Q: The target is a YCII-related domain-containing protein from Cyanobacteriota.

Target sequence: MPWFVKIEKGIVDKTTFDRYVSAHKDYVRDLISQGRAAKTGYWAERGGGMLLFQADSLEEAQAIIARDPLIENGCVEYELHEWRIVVE

Starting minibinder: GVSPAEVERLFLLMLAGGVTREELEQGRRAAFDSGNARLLFKTAKQAIELGDPALAIRLADHTMELYRDDRESNPYEAAQRMKRKALAQ

This is the structural model for those sequences.
């Protein structure tokens, strides 16, 4: 199953962002329960992060990320890429 | 002024995308009136998509003015990114 990465940059202040963090975590836990091997995190520096997950196609990956609470509430802008692993 | 409910409605409209020019004008007016960071950003994105980068620059500049005392904040930096995108059009 292909890997996808959503690279994120913040739009909103910390107070607004923090309203949706718990929902985002629950959303990612649900992706894990679906067998998508999801991981979410943020950079050590400010202003961004990444969601890593598996999906069968770009179309499916786009539908998955559209339901991320951070996306639904305008908290981040993002780039979505299929990640093709060269070395494991 | 514009109500919070109208701000939320227009935010969701801009978020979904594919807006008409009339809807963009509604978003522009509400964004400037409310100062809402999410609406300012999403309206600027729609302005670029509809071929109005000048409007996107004005929305980004307004956001940066609102956050001028917090220039490391996400809204300020997001507005800077939006302005660079609009200038590249």
């Amino acid at each position: 199953m292909p890997w996808f990465v959503k690279i994120e940059k913040g739009i909103v202040d910390k107070t607004t962002f923090d309203r949706y963090v718990s929902a985002h975590k629950d959303y990612v836990r649900d992706l894990i329960s679906q067998g998508r091997a999801a991981k979410t995190g943020y950079w050590a520096e400010r202003g961004g992060g990444m969601l890593l997950f598996q999906a069968d196609s770009l179309e499916e990956a786009q539908a998955i990320i559209a339901r991320d609470p951070l996306i639904e509430n305008g908290c981040v802008e993002y780039e979505l890429h299929e990640w093709r692993i060269v070395v494991e | 002024g514009v109500s919070p409910a109208e701000v939320e409605r227009l935010f969701l409209l801009m978020l979904a995308g594919g807006v008409t020019r009339e809807e963009l004008e509604q978003g522009r007016r509400a964004a400037f009136d409310s100062g809402n960071a999410r609406l300012l950003f999403k309206t600027a994105k729609q302005a670029i998509e509809l071929g109005d980068p000048a409007l996107a620059i004005r929305l980004a500049d307004h956001t940066m003015e609102l956050y001028r005392d917090d220039r490391e904040s996400n809204p300020y930096e997001a507005a800077q990114r939006m302005k660079r995108k609009a200038l590249a059009q």

A: All structures and binding outcomes here are computational predictions, and none has been measured.

Q: The binder's Pro75 rests against target Ile11, Val12 and Asp13. Can I order p.Pro75Met without worrying about losing binding?

A: No, predicted binding drops sharply, so the start remains the running best. No reliable bound arrangement emerges. Proline's compact, rigid ring may suit this target loop better than a long, flexible chain.

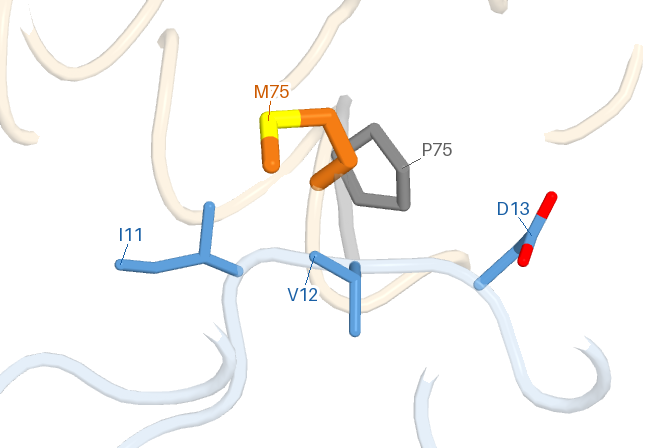
The p.Pro75Met variant overlaid on the earlier pose, with the old side chain gray, the new one orange and target Ile11, Val12 and Asp13 blue. These views use one predicted model apiece and draw its polar contacts as dashes; the text follows the consensus of the predictions, so the two can differ.

Q: In the binder's first helix, Phe11 lies against target Asn73 and Gly74. Summarise the binding consequence of changing it along with that proline, in p.Phe11Trp + p.Pro75Asp.

A: Greatly reduced binding is predicted, with no dependable placement on the target. Losing the proline may be enough to explain this, so the effect of tryptophan is unclear.

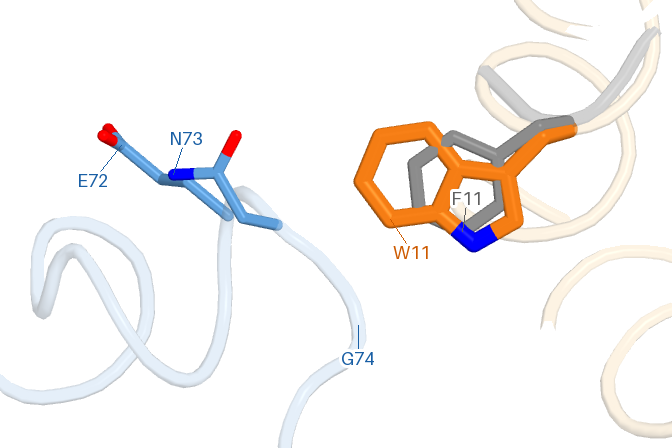
The p.Phe11Trp mutation overlaid on the earlier pose, beside target Glu72, Asn73 and Gly74.

Q: Binder Leu15, on the same helix, touches target Glu72. Does p.Leu15Gln compromise recognition of the target?

A: No, predicted recognition improves, and this design becomes the running best. Gln15 hydrogen-bonds to the backbone of target Glu72, which a leucine side chain cannot do, so a polar group probably suits this loop. Elsewhere, target Arg46 gains a contact with the binder's own Glu72 and a salt bridge with binder Glu77.

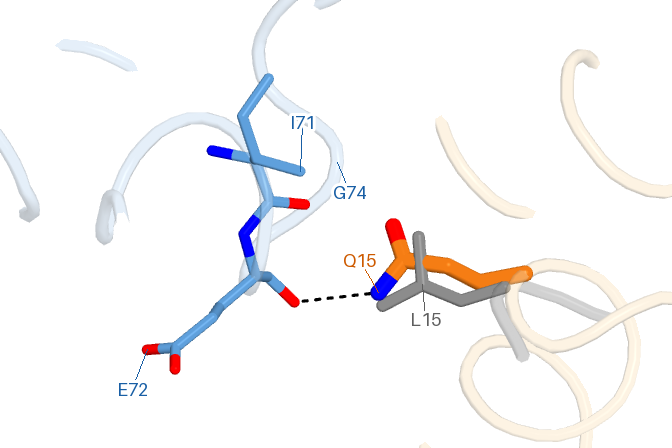
The p.Leu15Gln mutation with target Ile71, Glu72 and Gly74.

Q: Arg81, in the binder's fifth helix, lies against the like-charged target Lys9, bonds to the Gly10 backbone and forms a salt bridge with target Glu77. Can I replace it along with Gln15 and Pro75, ordering p.Gln15Tyr + p.Pro75Leu + p.Arg81Trp, without losing binding?

A: No, binding is expected to fall steeply, and the complex cannot be modelled with confidence. Giving up two polar anchors and the proline could all contribute.

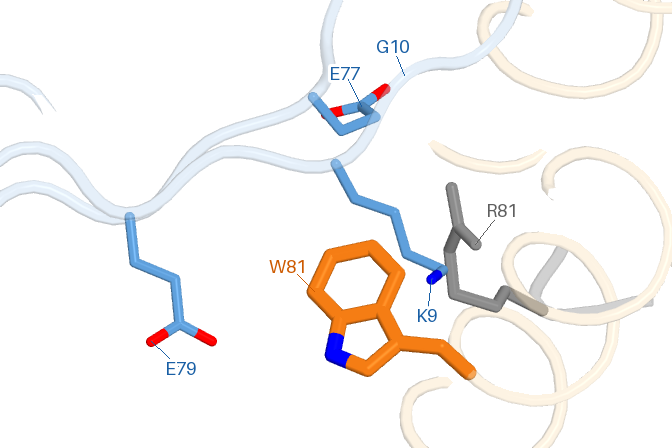
The p.Arg81Trp mutation with target Lys9, Gly10, Glu77 and Glu79.

Q: Arg38, in the binder's third helix, bonds to the backbone of target Asn73, which binder Phe11 also touches. What is the binding consequence of p.Phe11Arg + p.Arg38Ser?

A: Much weaker predicted binding. The binder finds no convincing position, perhaps because two of its contacts with the same target loop change at once.

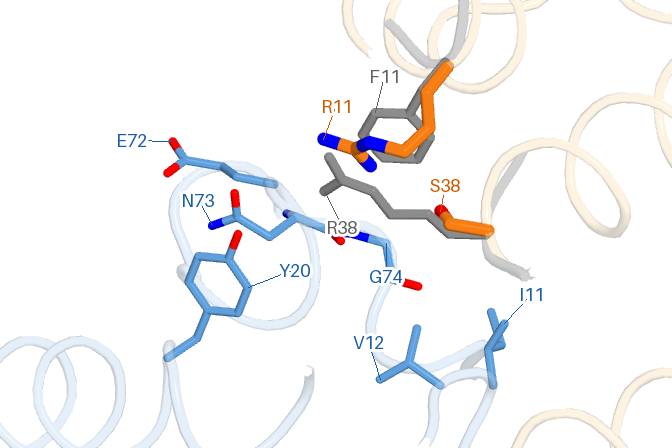
The p.Phe11Arg + p.Arg38Ser variant overlaid on the earlier pose, near target Val12, Glu72, Asn73 and Gly74.

Q: Does p.Phe11Arg alone, replacing the ring against target Asn73 and Gly74, compromise recognition?

A: Yes, severely, according to the prediction. Binder Arg11 touches target Asn73 and bonds to the backbone of target Glu72, while binder Gln15 loses its bond to that backbone. The two side chains may compete, and the contact with target Gly74 also disappears.

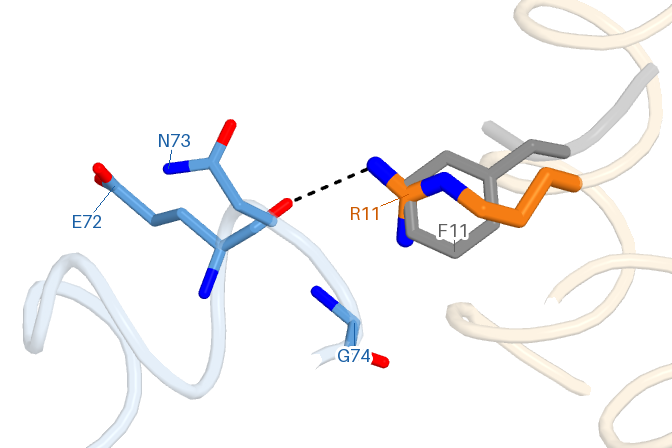
The p.Phe11Arg mutation with target Glu72, Asn73 and Gly74.

Q: Binder Leu12 has no lasting target contact, while Phe11 and Arg38 meet the loop around target Asn73. Can I order p.Phe11Arg + p.Leu12Lys + p.Arg38Ser without losing binding?

A: Yes, binding is expected to improve, and all three mutations join Gln15 in the running best. Binder Arg11 bonds to the target's Glu72 backbone and lies against Asn73 and Gly74. Binder Ser38, Gln15 and Lys42 bond to the backbone of target Gly74, Ile71 and Val76, respectively. Gln15 gives up its earlier bond, and binder Asn74 and Arg81 lose their backbone bonds too.

Only Lys12 separates this design from p.Phe11Arg + p.Arg38Ser, so it makes the difference in this setting. Yet it merely grazes target Glu72. Charge attraction may help, but its contacts do not explain the reversal.

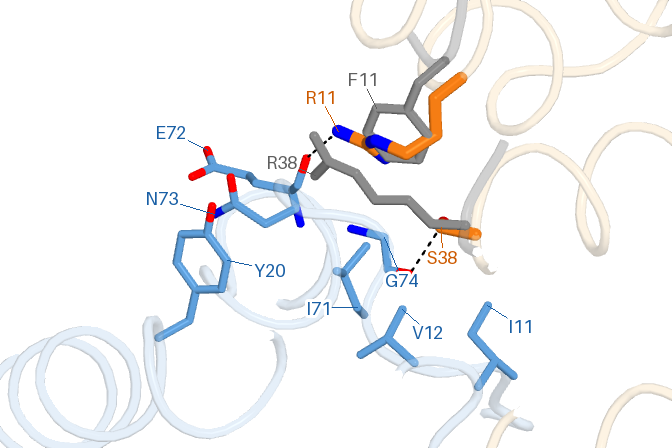
The p.Phe11Arg and p.Arg38Ser mutations with target Ile71, Glu72, Asn73 and Gly74.

Q: Binder Asn74, in the fifth helix, sits against target Gly10 and Ile11. Summarise the consequence of p.Asn74Met.

A: A large loss of predicted binding, with no trustworthy bound structure. This spot beside the target's backbone may need a short, polar side chain.

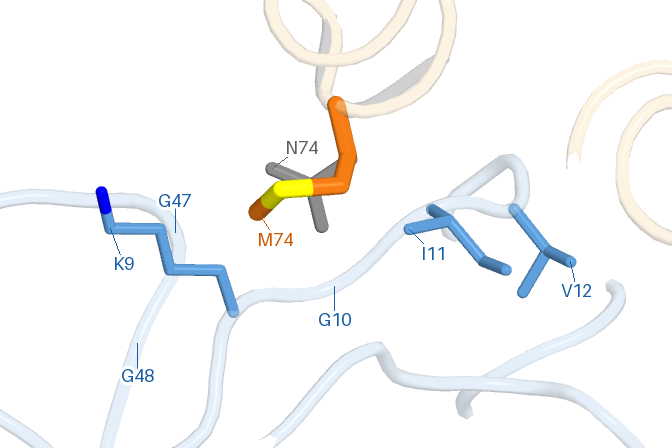
The p.Asn74Met variant overlaid on the earlier pose, near target Gly10, Ile11, Val12 and Gly47.

Q: Binder Lys42, in the third helix, bonds to the backbone of target Val76. Does changing it together with Asn74, in p.Lys42Phe + p.Asn74Asp, compromise recognition?

A: No, modelled recognition improves, and both mutations pass into the running best. Binder Phe42 settles against target Ile11 and Gly74, binder Asp74 keeps the contacts with Gly10 and Ile11, and binder Tyr67 gains a hydrogen bond to target Asp13. Covering the hydrophobic Ile11 with a ring plausibly helps, while aspartate preserves asparagine's shape, but neither mutation is tested alone.

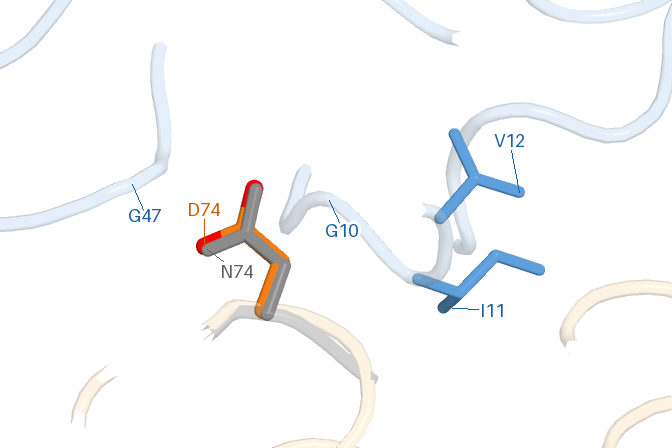
The p.Asn74Asp mutation with target Gly10, Ile11, Val12 and Gly47.

Q: Binder Ser38 bonds to the backbone of target Gly74. Can I order p.Ser38Gln and expect to keep binding?

A: No, predicted binding drops. Gln38 reaches target Val12 and bonds to the backbone of both Asn73 and Gly74, and binder Arg81 regains its bond to target Gly10. However, binder Arg11 leaves target Gly74, and binder Tyr67 loses its bond to Asp13. The longer side chain may gain its contacts at the expense of the wider fit.

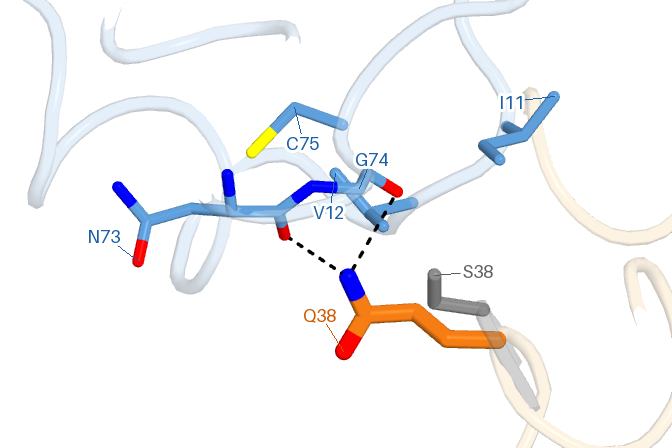
The p.Ser38Gln mutation with target Val12, Asn73 and Gly74.

Q: Binder Thr20, in a loop, and Thr43, in the third helix, make no consistent target contact, whereas Asp74 meets target Gly10 and Ile11. Summarise the effect of p.Thr20Asp + p.Thr43Val + p.Asp74Trp.

A: Greatly reduced binding in the prediction, and no well-defined complex. Tryptophan may be too large for position 74, which would agree with the methionine result, though the other mutations could matter too.

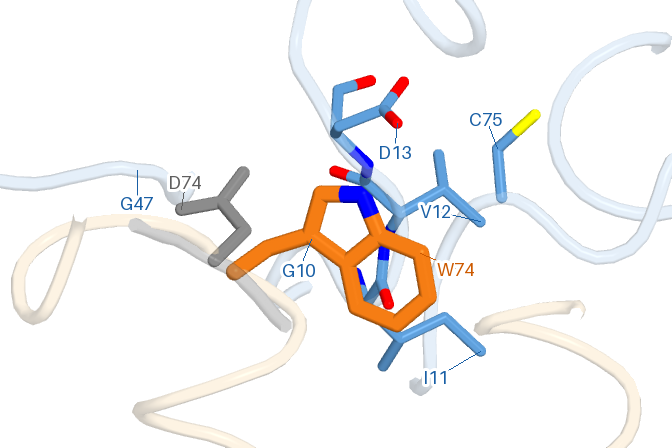
The p.Asp74Trp mutation overlaid on the earlier pose, near target Gly10, Ile11, Val12 and Asp13.

Q: Binder Phe41 presses against target Ile11 and Glu77. Does p.Phe41Pro compromise recognition?

A: Yes, predicted recognition suffers badly. Pro41 still touches target Ile11 but no longer reaches Glu77. Proline offers less surface and lacks the backbone hydrogen that a helix uses for bonding, so it may also distort the third helix.

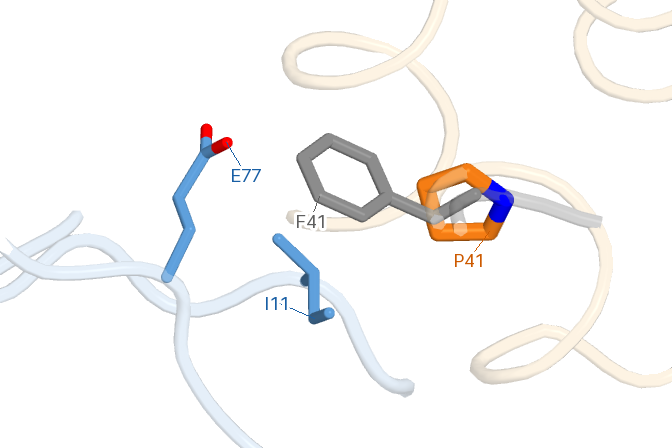
The p.Phe41Pro mutation with target Ile11 and Glu77.

Q: Binder Phe42 covers target Ile11 and Gly74, and Ala78 in the fifth helix also touches that isoleucine. Can I order p.Phe42Leu + p.Ala78Thr without losing binding?

A: No, a steep drop is predicted. Leu42 has no stable hold on the target, although Thr78 keeps the Ile11 contact and bonds to the Gly10 backbone. Binder Tyr67 loses its bond to target Asp13, Asp74 its contact with Ile11, and Arg81 its salt bridge. Removing the ring, crowding the alanine's place, or both may upset the fit around Ile11.

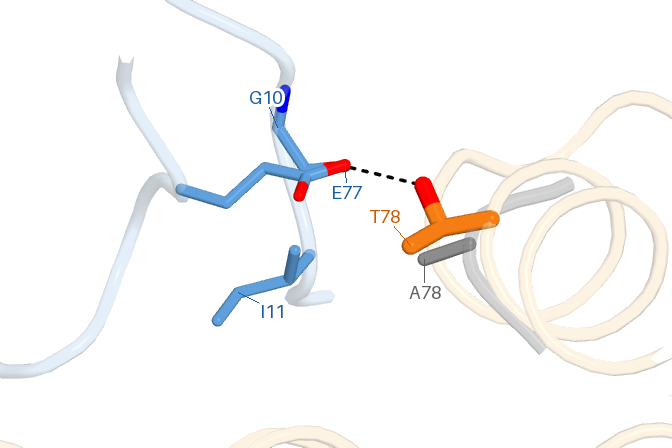
The p.Ala78Thr mutation with target Gly10, Ile11 and Glu77.

Q: Tyr67, in the binder's fourth helix, bonds to target Asp13, and Pro75 now rests on target Val12 and Asp13. What is the consequence of p.Tyr67Trp + p.Pro75Asn?

A: Reduced predicted binding. Trp67 touches Asp13 without the hydrogen bond, and Asn75 keeps the proline's partners. Binder Ala37 picks up target Val12, but binder Arg11 and Asp74 lose target Gly74 and Ile11, respectively. The missing hydroxyl or the loss of proline's rigidity could be responsible.

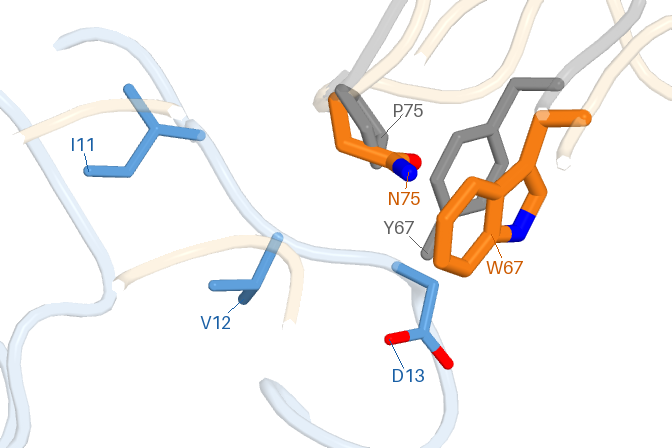
The p.Tyr67Trp + p.Pro75Asn variant with target Ile11, Val12 and Asp13.

Q: Binder Lys12 brushes target Glu72, while Gln15 and Ser38 bond to the target backbone at Ile71 and Gly74. Does p.Lys12Ile + p.Gln15Leu + p.Ser38Phe compromise recognition?

A: Yes, modelled recognition is far poorer, and the binder's placement becomes uncertain. None of these hydrophobic side chains can form the lost hydrogen bonds, which probably leaves the target loop without suitable partners.

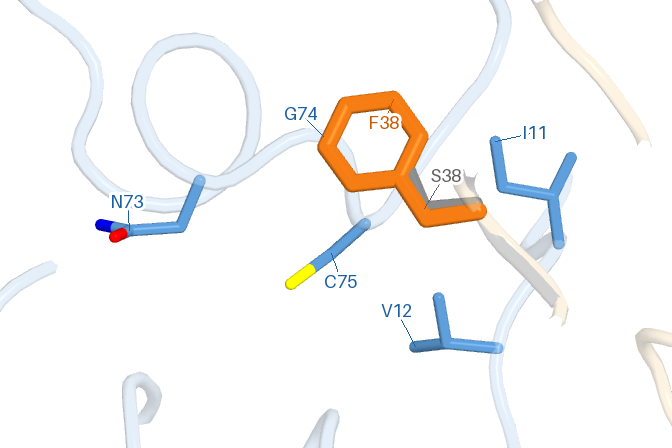
The p.Ser38Phe mutation overlaid on the earlier pose, near target Val12, Asn73 and Gly74.

Q: Binder Pro75 meets target Val12 and Asp13, and Arg81 pairs with target Glu77 while lying beside Lys9. Can I order p.Pro75Tyr + p.Arg81Gln and keep binding?

A: No, binding is expected to fall sharply, with no reliable complex to inspect. Glutamine would ease any repulsion from Lys9 but forfeit the salt bridge, and tyrosine may not fit the proline's place. Their effects cannot be separated.

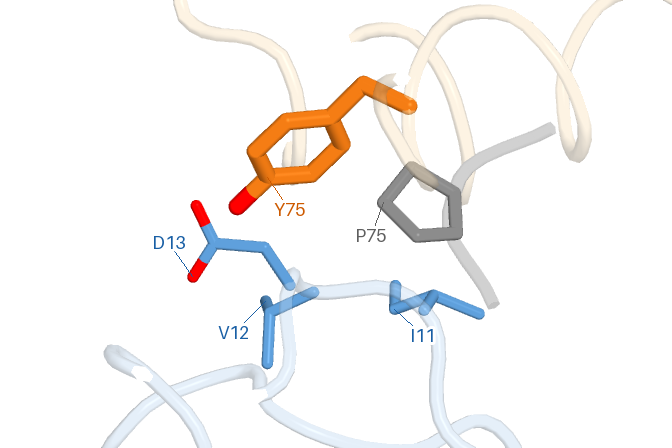
The p.Pro75Tyr mutation with target Ile11, Val12 and Asp13.

Q: Glu8, in the binder's first helix, just reaches target Asn73, and Ser38 bonds to target Gly74. Summarise the consequence of p.Glu8Val + p.Ser38Gln.

A: Weaker computed binding. Val8 makes no lasting contact, and Gln38 again reaches target Val12 and the backbone of Asn73 and Gly74. Binder Arg81 regains its backbone bond while Tyr67 loses its bond to target Asp13. This resembles p.Ser38Gln alone, suggesting that valine does not make up for it.

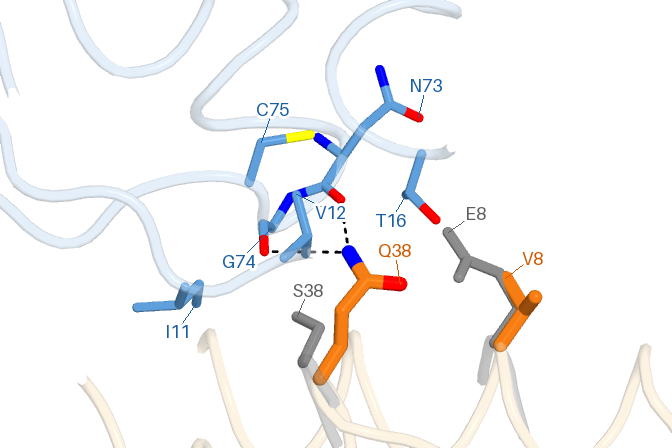
The p.Glu8Val + p.Ser38Gln variant with target Val12, Thr16, Asn73 and Gly74.

Q: Binder Arg11 and Gln15 hold the target stretch from Ile71 to Gly74, and Phe41 lies on target Ile11 and Glu77. Does p.Arg11Ser + p.Gln15Asn + p.Phe41Ser compromise recognition?

A: Yes, a large loss is predicted. Asn15 keeps the bond to the Ile71 backbone, but Ser11 loses steady contact, Ser41 only skims target Ile11, and binder Tyr67 no longer bonds to Asp13. The serines are probably too small to fill in for arginine and phenylalanine.

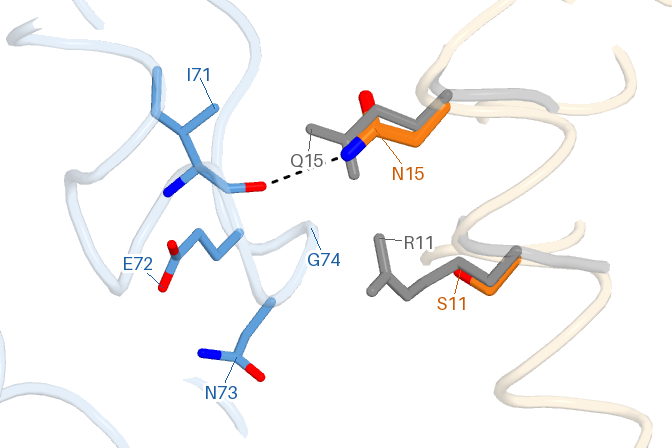
The p.Arg11Ser and p.Gln15Asn mutations with target Ile71, Glu72, Asn73 and Gly74.

Q: Which design is best overall?

A: The one carrying p.Phe11Arg + p.Leu12Lys + p.Leu15Gln + p.Arg38Ser + p.Lys42Phe + p.Asn74Asp. Its predicted binding is far better than the start's, and its interface is modelled with confidence.

Its sequence: GVSPAEVERLRKLMQAGGVTREELEQGRRAAFDSGNASLLFFTAKQAIELGDPALAIRLADHTMELYRDDRESDPYEAAQRMKRKALAQ

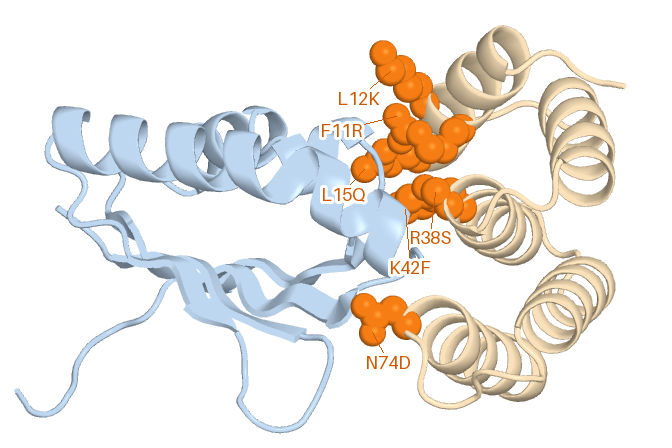
The whole final complex, with the target pale blue, the binder pale orange and the side chains that differ from the start as orange spheres.

Q: What does this target want from a binder?

A: The predictions favor hydrophobic cover for target Ile11, supplied by aromatic Phe41 and Phe42 and small Ala78. Alongside these, they favor a short, polar residue at binder position 74 and proline at 75.

Along target Ile71 to Gly74, they favor side chains that donate hydrogen bonds to the backbone: binder Arg11, Gln15 and a small Ser38. Arg11 and Ser38 appear in an improved design only together with Lys12, so the three are best kept as a set. Binder Tyr67 bonding to target Asp13, and salt bridges from binder Glu77 to target Arg46 and binder Arg81 to target Glu77, complete the interface.

The predictions argue against bulky residues at binder positions 74 and 75, proline at 41, glutamine in place of Ser38, and combinations that strip away the aromatic rings or turn the polar contacts hydrophobic. An extra hydrogen bond at one position is no assurance of a better design when contacts elsewhere give way.